# Designing a minibinder for a Clostridium YgjP-like metallopeptidase domain

The binder covers a patch of the target where a helix lies beside a strand and its adjoining loop, presenting a mix of aromatic, aliphatic and charged side chains. The target is a YgjP-like metallopeptidase domain-containing protein from Clostridium, possibly just one domain of it. The binder has 93 residues and meets the patch mainly through its first two helices.

Target sequence: MNFNYKVIVSKRRKTVRIKIASEKEIIIYSPYKISNKEAEAIINSNIKQIEKLRDKLAKLRGPSILERGWLYILGEKVPITTIEKKEEKISLKYDGQRVYLSMNPNHNQDEVRELIKKWYKKIAKEYLIRLTVEMAEKYHFTVNSVRIKDVKTRWGSCSSKRNINLSYKLIMAPKEVIEYVIVHELCHLKEMNHSEKFWKEVYNIIPNYKVYLEHLKKLGHNYEV

Starting binder: DSPLEVSMTPRPDGSRRIRLRGNLENLDEKINRFALEYGKTEEGRELIRELFRLLEEHPEVRRRLERQKPGETVSIDVSKDGKVRIIAKEKEQ

In silico complex, binder last:
């Protein structure tokens, strides 16, 4: 058996279900605890379908960051220069024009992706929080907190307690698009729903906001690790 | 929480002084943020690459910078041949 797997038990379930979490990981949802032998049998009984779904997932991802040789920062494709090192620790150094990736050549693609993901989260925290605070002050919004999250379904959110959350992936988008998302969430401090009043508030700050909304609709899927 | 403030003063003998001010906890993240703002010029990129070189080649520099308190300034003299001297806290005029 060539997959990593884990079992999640939920007594609310009536049946066992299999989810392909990644190219290498399977999640089995079960109404009862199952042994490793049982889990392997379930996987083997469905191996053909699992392999088909894994192949579809791999095709949807496209080339790895190392294969394409660049990554997005503030809307720009920033080239990567790989420096071979004997050290086991991978490092990323960004000079404003190029990323220097120091790595042992034996690192696999998943290890590199996780390091790049961690790197993005760190620079997003520094950049996005400061920008949000600055814009809140500029446009006279009172914000309780700003946090950077790893979420897949949205670029940001605003709670009724005035807490702003932003996806770290936003650091990959052009600055104007980032600013639009921030303004969008700040305007929720006045209008929680996407009403006409809400969009009027957004328009008053960014009259051409629709350009950035369309940018995210058409190109936002490219801002992935 | 304050941004990293960095300047470099070259000298006629080929040495240079790098001044760093601010909270330098999580130094790598602050340098990366500095690169987002100031890496658009070759001078800024050269300074950023020099900072990374210093931190890699001189671990004592990293340790000193990570102990720095907010509002403090530290100066680092880098000789032409790469030798480093850390000048402790400088007071503002």
């Amino acid at each position: 058996m060539n997959f990593n797997y884990k079992v999640i038990v939920s007594k609310r379930r009536k049946t066992v279900r299999i989810k392909i979490a990644s190219e290498k990981e399977i999640i089995i949802y079960s109404p009862y605890k199952i042994s490793n032998k049982e889990a392997e049998a379930i996987i083997n009984s469905n191996i053909k379908q699992i392999e088909k779904l894994r192949d579809k997932l791999a095709k949807l991802r496209g080339p790895s960051i190392l294969e394409r040789g660049w990554l997005y920062i503030l809307g720009e494709k920033v080239p990567i220069t790989t420096i071979e090192k004997k050290e086991e620790k991978i490092s990323l150094k960004y000079d404003g024009q190029r990323v220097y990736l120091s790595m042992n050549p034996n690192h696999n693609q998943d290890e590199v992706r996780e390091l790049i993901k961690k790197w993005y989260k760190k620079i997003a925290k520094e950049y996005l929080i400061r920008l949000t605070v600055e814009m809140a002050e500029k446009y006279h919004f009172t914000v309780n907190s700003v946090r950077i999250k790893d979420v897949k379904t949205r670029w940001g959110s605003c709670s009724s307690k005035r807490n702003i959350n932003l996806s770290y992936k936003l650091i990959m988008a052009p600055k104007e698009v980032i600013e639009y998302v921030i303004v969008h969430e700040l305007c929720h401090l006045k209008e929680m729903n996407h009403s006409e009043k809400f969009w009027k508030e957004v328009y008053n700050i960014i009259p051409n906001y629709k350009v950035y909304l369309e940018h995210l609709k058409k190109l936002g899927h490219n801002y992935e690790v | 929480d304050s941004p990293l403030e960095v300047s470099m003063t070259p000298r006629p003998d080929g040495s240079r002084r790098i001044r760093l001010r601010g909270n330098l906890e999580n130094l790598d993240e602050k340098i990366n943020r500095f690169a987002l703002e100031y890496g658009k010029t070759e001078e800024g990129r050269e300074l950023i690459r020099e900072l990374f070189r210093l931190l890699e080649e001189h671990p004592e520099v990293r340790r000193r910078l990570e102990r720095q308190k907010p509002g403090e300034t530290v100066s680092i003299d880098v000789s032409k041949d790469g030798k480093v001297r850390i000048i402790a806290k400088e007071k503002e005029q």

All structures and binding outcomes here are computed predictions of the interface, untested by experiment. Each variant is made from the working design, the best binder so far, and compared with it. Replacements are always in the binder.

## 1. Variant D1S, P3I, E56D

With D1S, P3I and E56D, predicted binding is essentially unchanged. The binder's N-terminal loop largely lets go of target R130, which forms a salt bridge with binder E37 instead. In helix 2, the shorter D56 keeps the salt bridge to target K93 but loses that to K85. These shifts may be minor or may cancel out. The starting binder remains the working design.

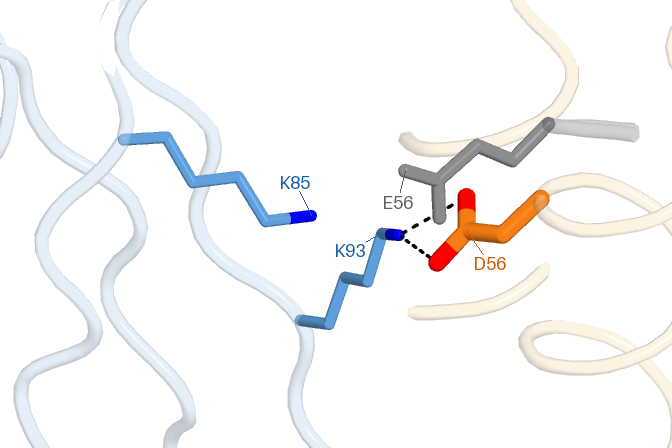
E56D beside target K85 and K93, with the old side chain in gray, the new one in orange and target residues in blue. The close-ups each come from a single predicted structure, whose polar contacts are dashed; only those that persist from model to model count as bonds in the text.

## 2. Variant N32H, R33L

N32H and R33L, both in helix 1, are predicted to improve binding. Where N32 rested against target I123, H32 nestles among target L92, K93, Y94 and W119, hydrogen bonding to W119 and the Y94 backbone. L33 lies against target E126 and Y127, and the positive charge that sat near target R130 is gone. A well-fitted polar ring and relief of repulsion could both contribute. Both replacements are carried forward.

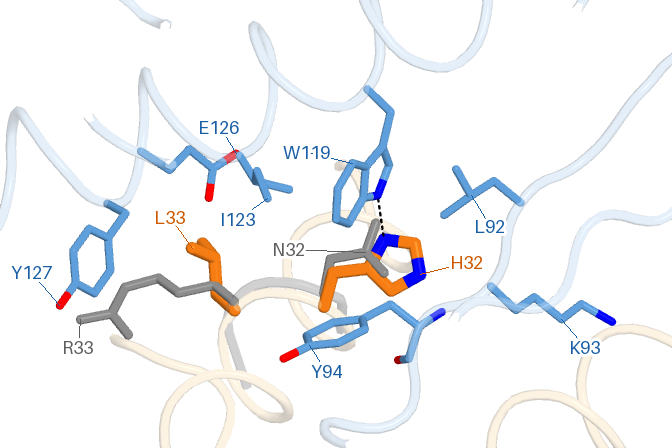
N32H and R33L with target L92, K93, Y94, W119, I123, E126 and Y127.

## 3. Variant L33Y, L36K

L33Y and L36K bring a large predicted loss, and the binder can no longer be placed reliably. In the working design, L33 touches target E126 and Y127, while L36 sits among target L74, Y94 and Y127. Burying a lysine's charge among those hydrophobic groups is probably costly, though the bulkier tyrosine may also interfere.

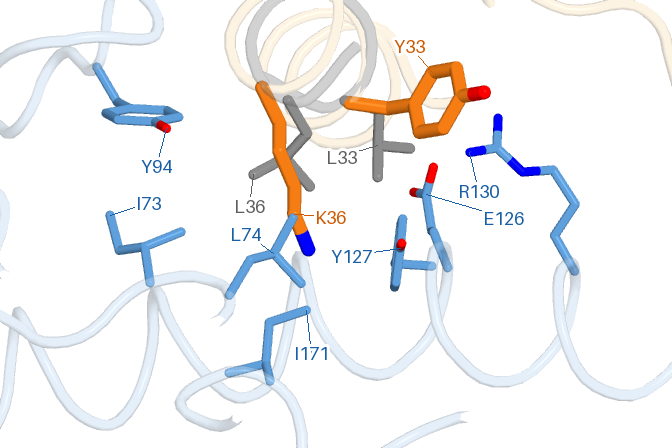
L36K and L33Y overlaid on the earlier pose, near target L74, Y94, E126 and Y127.

## 4. Variant A35H, R49Y, F52D

Predicted binding is much weaker with A35H, R49Y and F52D, and no dependable bound arrangement emerges. The earlier contacts suggest several causes. Histidine needs more room than A35 does against target Y94 and D95, tyrosine cannot reproduce the R49 salt bridge to target D95, and aspartate lacks the ring that F52 lays on target K93.

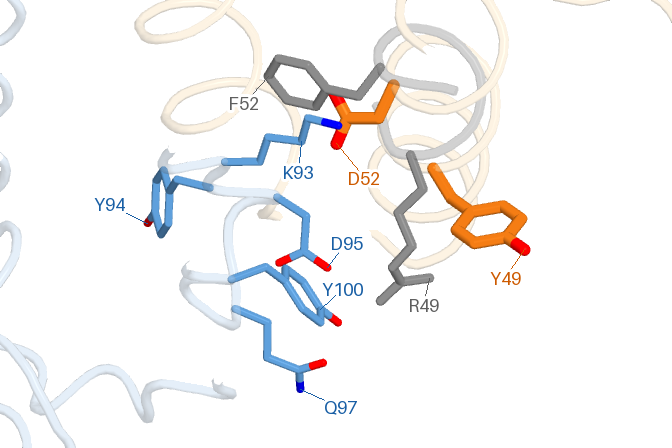
R49Y and F52D overlaid on the earlier pose, with target K93, Y94, D95, Q97 and Y100.

## 5. Variant H32Y, A35L, R49L

Together, H32Y, A35L and R49L are predicted to impair binding severely. The binder's position becomes uncertain, so explanations are tentative. Tyrosine may not match the hydrogen-bond geometry of H32, L35 may crowd target Y94 and D95, and L49 has no charge to pair with target D95.

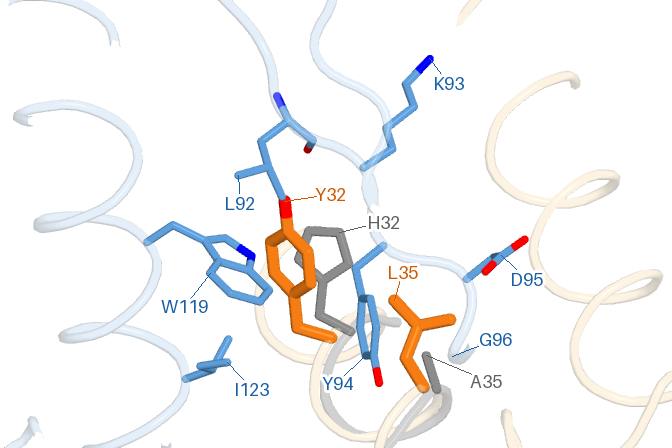
H32Y and A35L overlaid on the earlier pose, beside target L92 to G96, W119 and I123.

## 6. Variant R45E, F52Q, E56W

R45E, F52Q and E56W, all in helix 2, sharply reduce predicted binding and leave no trustworthy model of the complex. R45 had touched target D95 and hydrogen bonded to Q97, so a glutamate there plausibly repels D95. The other replacements remove the aromatic ring at 52 and the acid that paired with target K85 and K93.

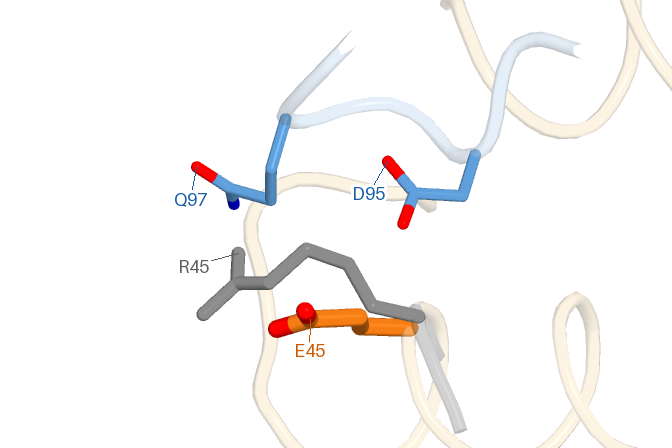
R45E with target D95 and Q97.

## 7. Variant H32I, A35L, E56Y

The combination of H32I, A35L and E56Y gives a large predicted loss, with the binding mode unresolved. Isoleucine's side chain cannot hydrogen bond to target Y94 or W119, and tyrosine cannot form salt bridges with the target's lysines. Every enlargement of binder A35 so far accompanies a large loss, which suggests limited room, although other replacements are always present.

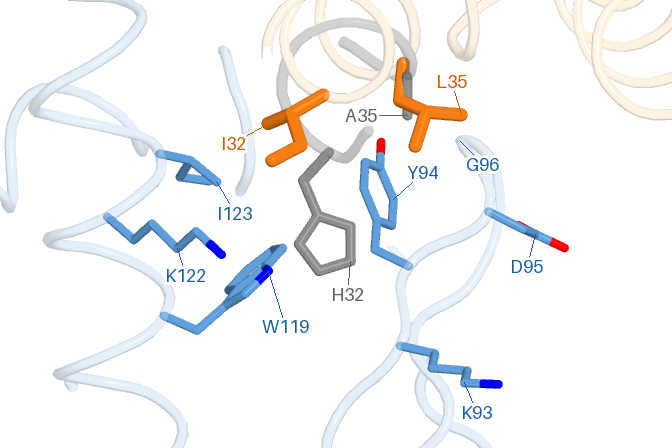
H32I and A35L near target K93 to G96, W119, K122 and I123.

## 8. Variant L36F, E37D, R49E

With L36F, E37D and R49E, predicted binding is weaker. F36 keeps the leucine's partners and also reaches target I73 and I171, while binder N26 and E29 pick up contacts with target E126. Position 37 has no persistent contact before or after. E49, however, loses hold of target D95. That charge reversal is the likeliest cause, and it could mask any benefit from phenylalanine.

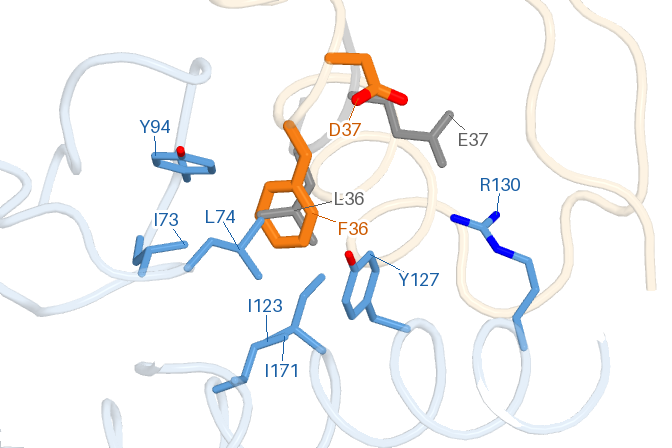
L36F and E37D with target I73, L74, Y94, I123, Y127, R130 and I171.

## 9. Variant H32F, F52R

H32F and F52R are predicted to impair binding. F32 finds hydrophobic company in target I73, Y94, W119 and I123, but gives up the histidine's hydrogen bonds. R52 stays against target K93 and adds a hydrogen bond to the Y94 backbone. Meanwhile, binder R49 no longer presses on target D95, and binder E56 loses target K85. The new contacts apparently fail to repay those lost.

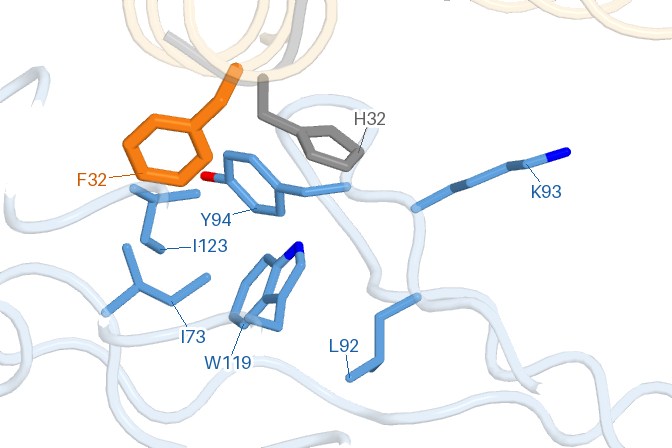
H32F among target I73, L92, K93, Y94, W119 and I123.

## 10. Variant H32F, R45K, F52R

Predicted binding is greatly reduced by H32F, R45K and F52R, and the binder has no well-defined placement. Only R45K separates this variant from the previous one, so in this background lysine is a poor substitute despite its matching charge. Arginine's longer reach and broader hydrogen-bonding group may matter beside target D95 and Q97.

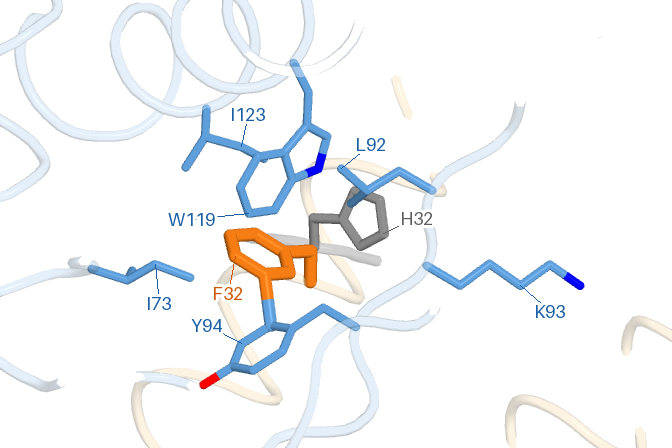
H32F shown with target I73, L92 to Y94, W119 and I123.

## 11. Variant E29Q, F52W, E56D

E29Q, F52W and E56D yield a predicted gain. In helix 1, Q29 still leans on target K122 and now hydrogen bonds to its backbone and to target E126. A neutral amide can donate such bonds, whereas glutamate would tend to repel E126. W52 keeps a ring against target K93 and adds a hydrogen bond to the Y94 backbone, and binder H32 gains one to the backbone of target L92.

D56 pairs with target K93 alone, as in the neutral variant 1, so Q29 and W52 seem the likelier contributors. All three replacements enter the working design.

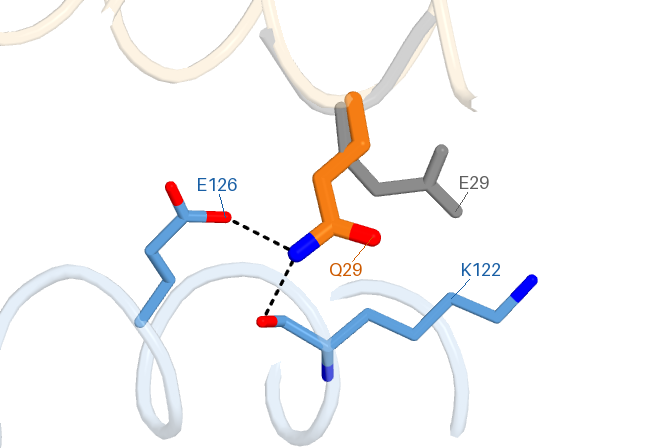
E29Q beside target K122 and E126.

## 12. Variant L36R, R49L, D56G

L36R, R49L and D56G make predicted binding far weaker, and no convincing complex forms in the model. L36 had been tucked against target L74, I123 and Y127, where arginine probably fits poorly, much like lysine in variant 3. Helix 2 also loses the charges that paired with target D95 and K93, and glycine may loosen the helix itself.

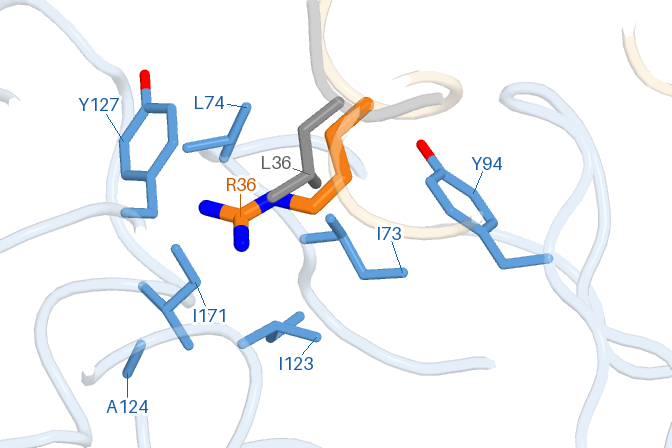
L36R overlaid on the earlier pose, among target I73, L74, Y94, I123, A124, Y127 and I171.

## 13. Variant E25S, L27I, K30R

With E25S, L27I and K30R, predicted binding is stronger. Loop position 25 and helix 1 position 27 make no lasting target contact in either form, and R30 preserves the salt bridge that K30 made with target E126. The contacts do not explain the gain. All three replacements are carried forward.

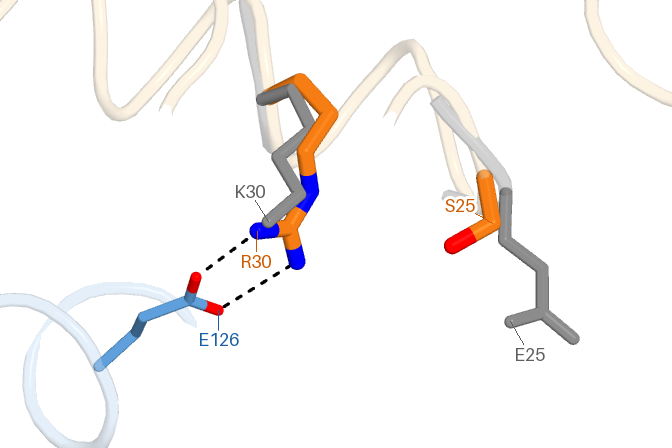
K30R and E25S with target E126.

## 14. Variant P3V, L33I, G39M

P3V, L33I and G39M lead to a predicted loss. I33 still meets target I123 and E126 but no longer reaches Y127, perhaps because isoleucine branches closer to the backbone. The glancing contacts of P3 with target R130 and of G39 with target D95 and G96 also vanish. A new salt bridge from binder E37 to target R130 does not appear to compensate.

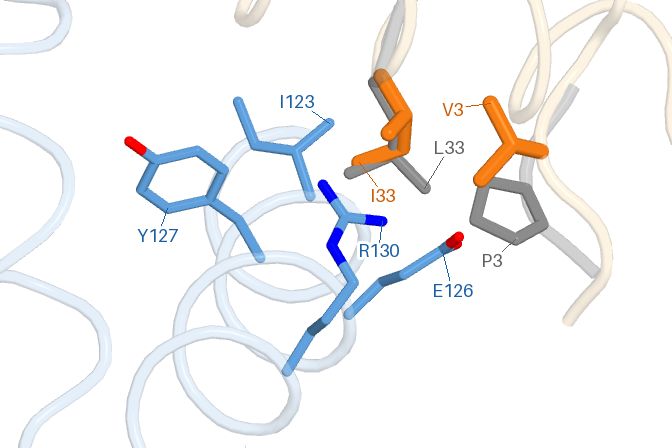
L33I and P3V near target I123, E126, Y127 and R130.

## 15. Variant H32M, R49M, W52E

H32M, R49M and W52E are predicted to impair binding greatly. M32 touches target W119 and I123 but lacks the histidine's hydrogen bonds and strand contacts. M49 disengages from target D95 and Q97. E52 gains a salt bridge to target K93 while losing the hydrogen bond to the Y94 backbone. Contacts elsewhere shift both ways, but the loss of polar anchors along the target's strand and loop probably dominates.

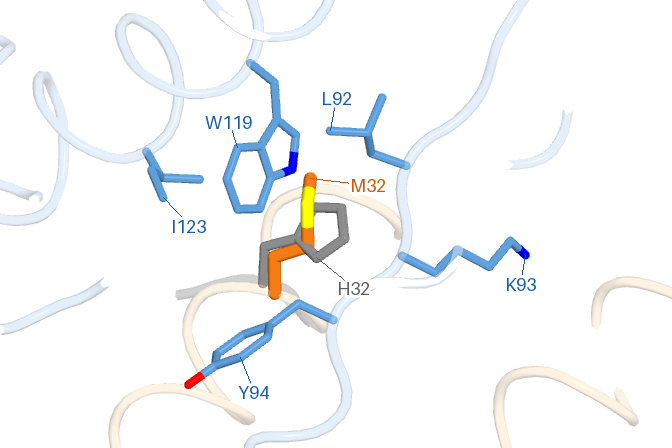
H32M with target L92, K93, Y94, W119 and I123.

## The final design and what this target wants

The best design overall is variant 13, which carries E25S, L27I, E29Q, K30R, N32H, R33L, F52W and E56D. Its predicted binding is far stronger than the starting binder's, and its interface is modelled with confidence.

Final binder: DSPLEVSMTPRPDGSRRIRLRGNLSNIDQRIHLFALEYGKTEEGRELIRELWRLLDEHPEVRRRLERQKPGETVSIDVSKDGKVRIIAKEKEQ

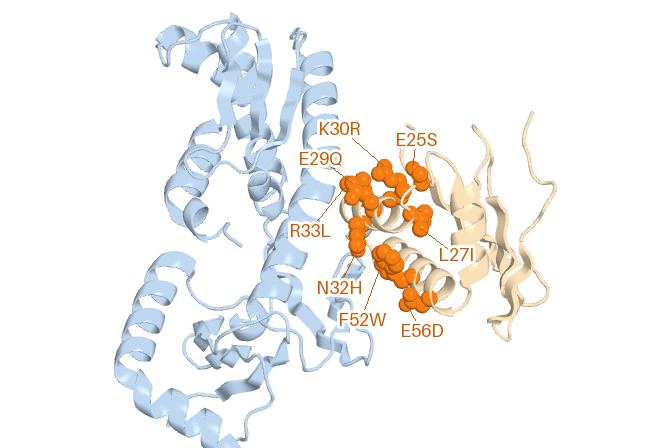
The whole final complex, with the target in pale blue, the binder in pale orange and side chains that differ from the start as orange spheres.

Because replacements come in groups, preferences at single positions are inferences. On binder helix 1, the predictions favor histidine at 32, which both fits against the target strand and hydrogen bonds to target Y94 and W119. They favor leucines at 33 and 36 over target L74, I123 and Y127, and a small residue at 35. Near target E126, they favor a neutral hydrogen-bond donor at 29 and a positive charge at 30.

On binder helix 2, they favor arginines at 45 and 49 facing the target's D95 to Q97 loop, with I48 resting on D95. Target K93 is well served by tryptophan at 52, which also bonds to the target's Y94 backbone, and by an acid at 56.

The predictions argue against positive charge at binder position 36, bulk at 35, hydrophobic substitutes for H32, and giving up either R45 or R49. Even lysine in place of R45 fares poorly in the one background tried.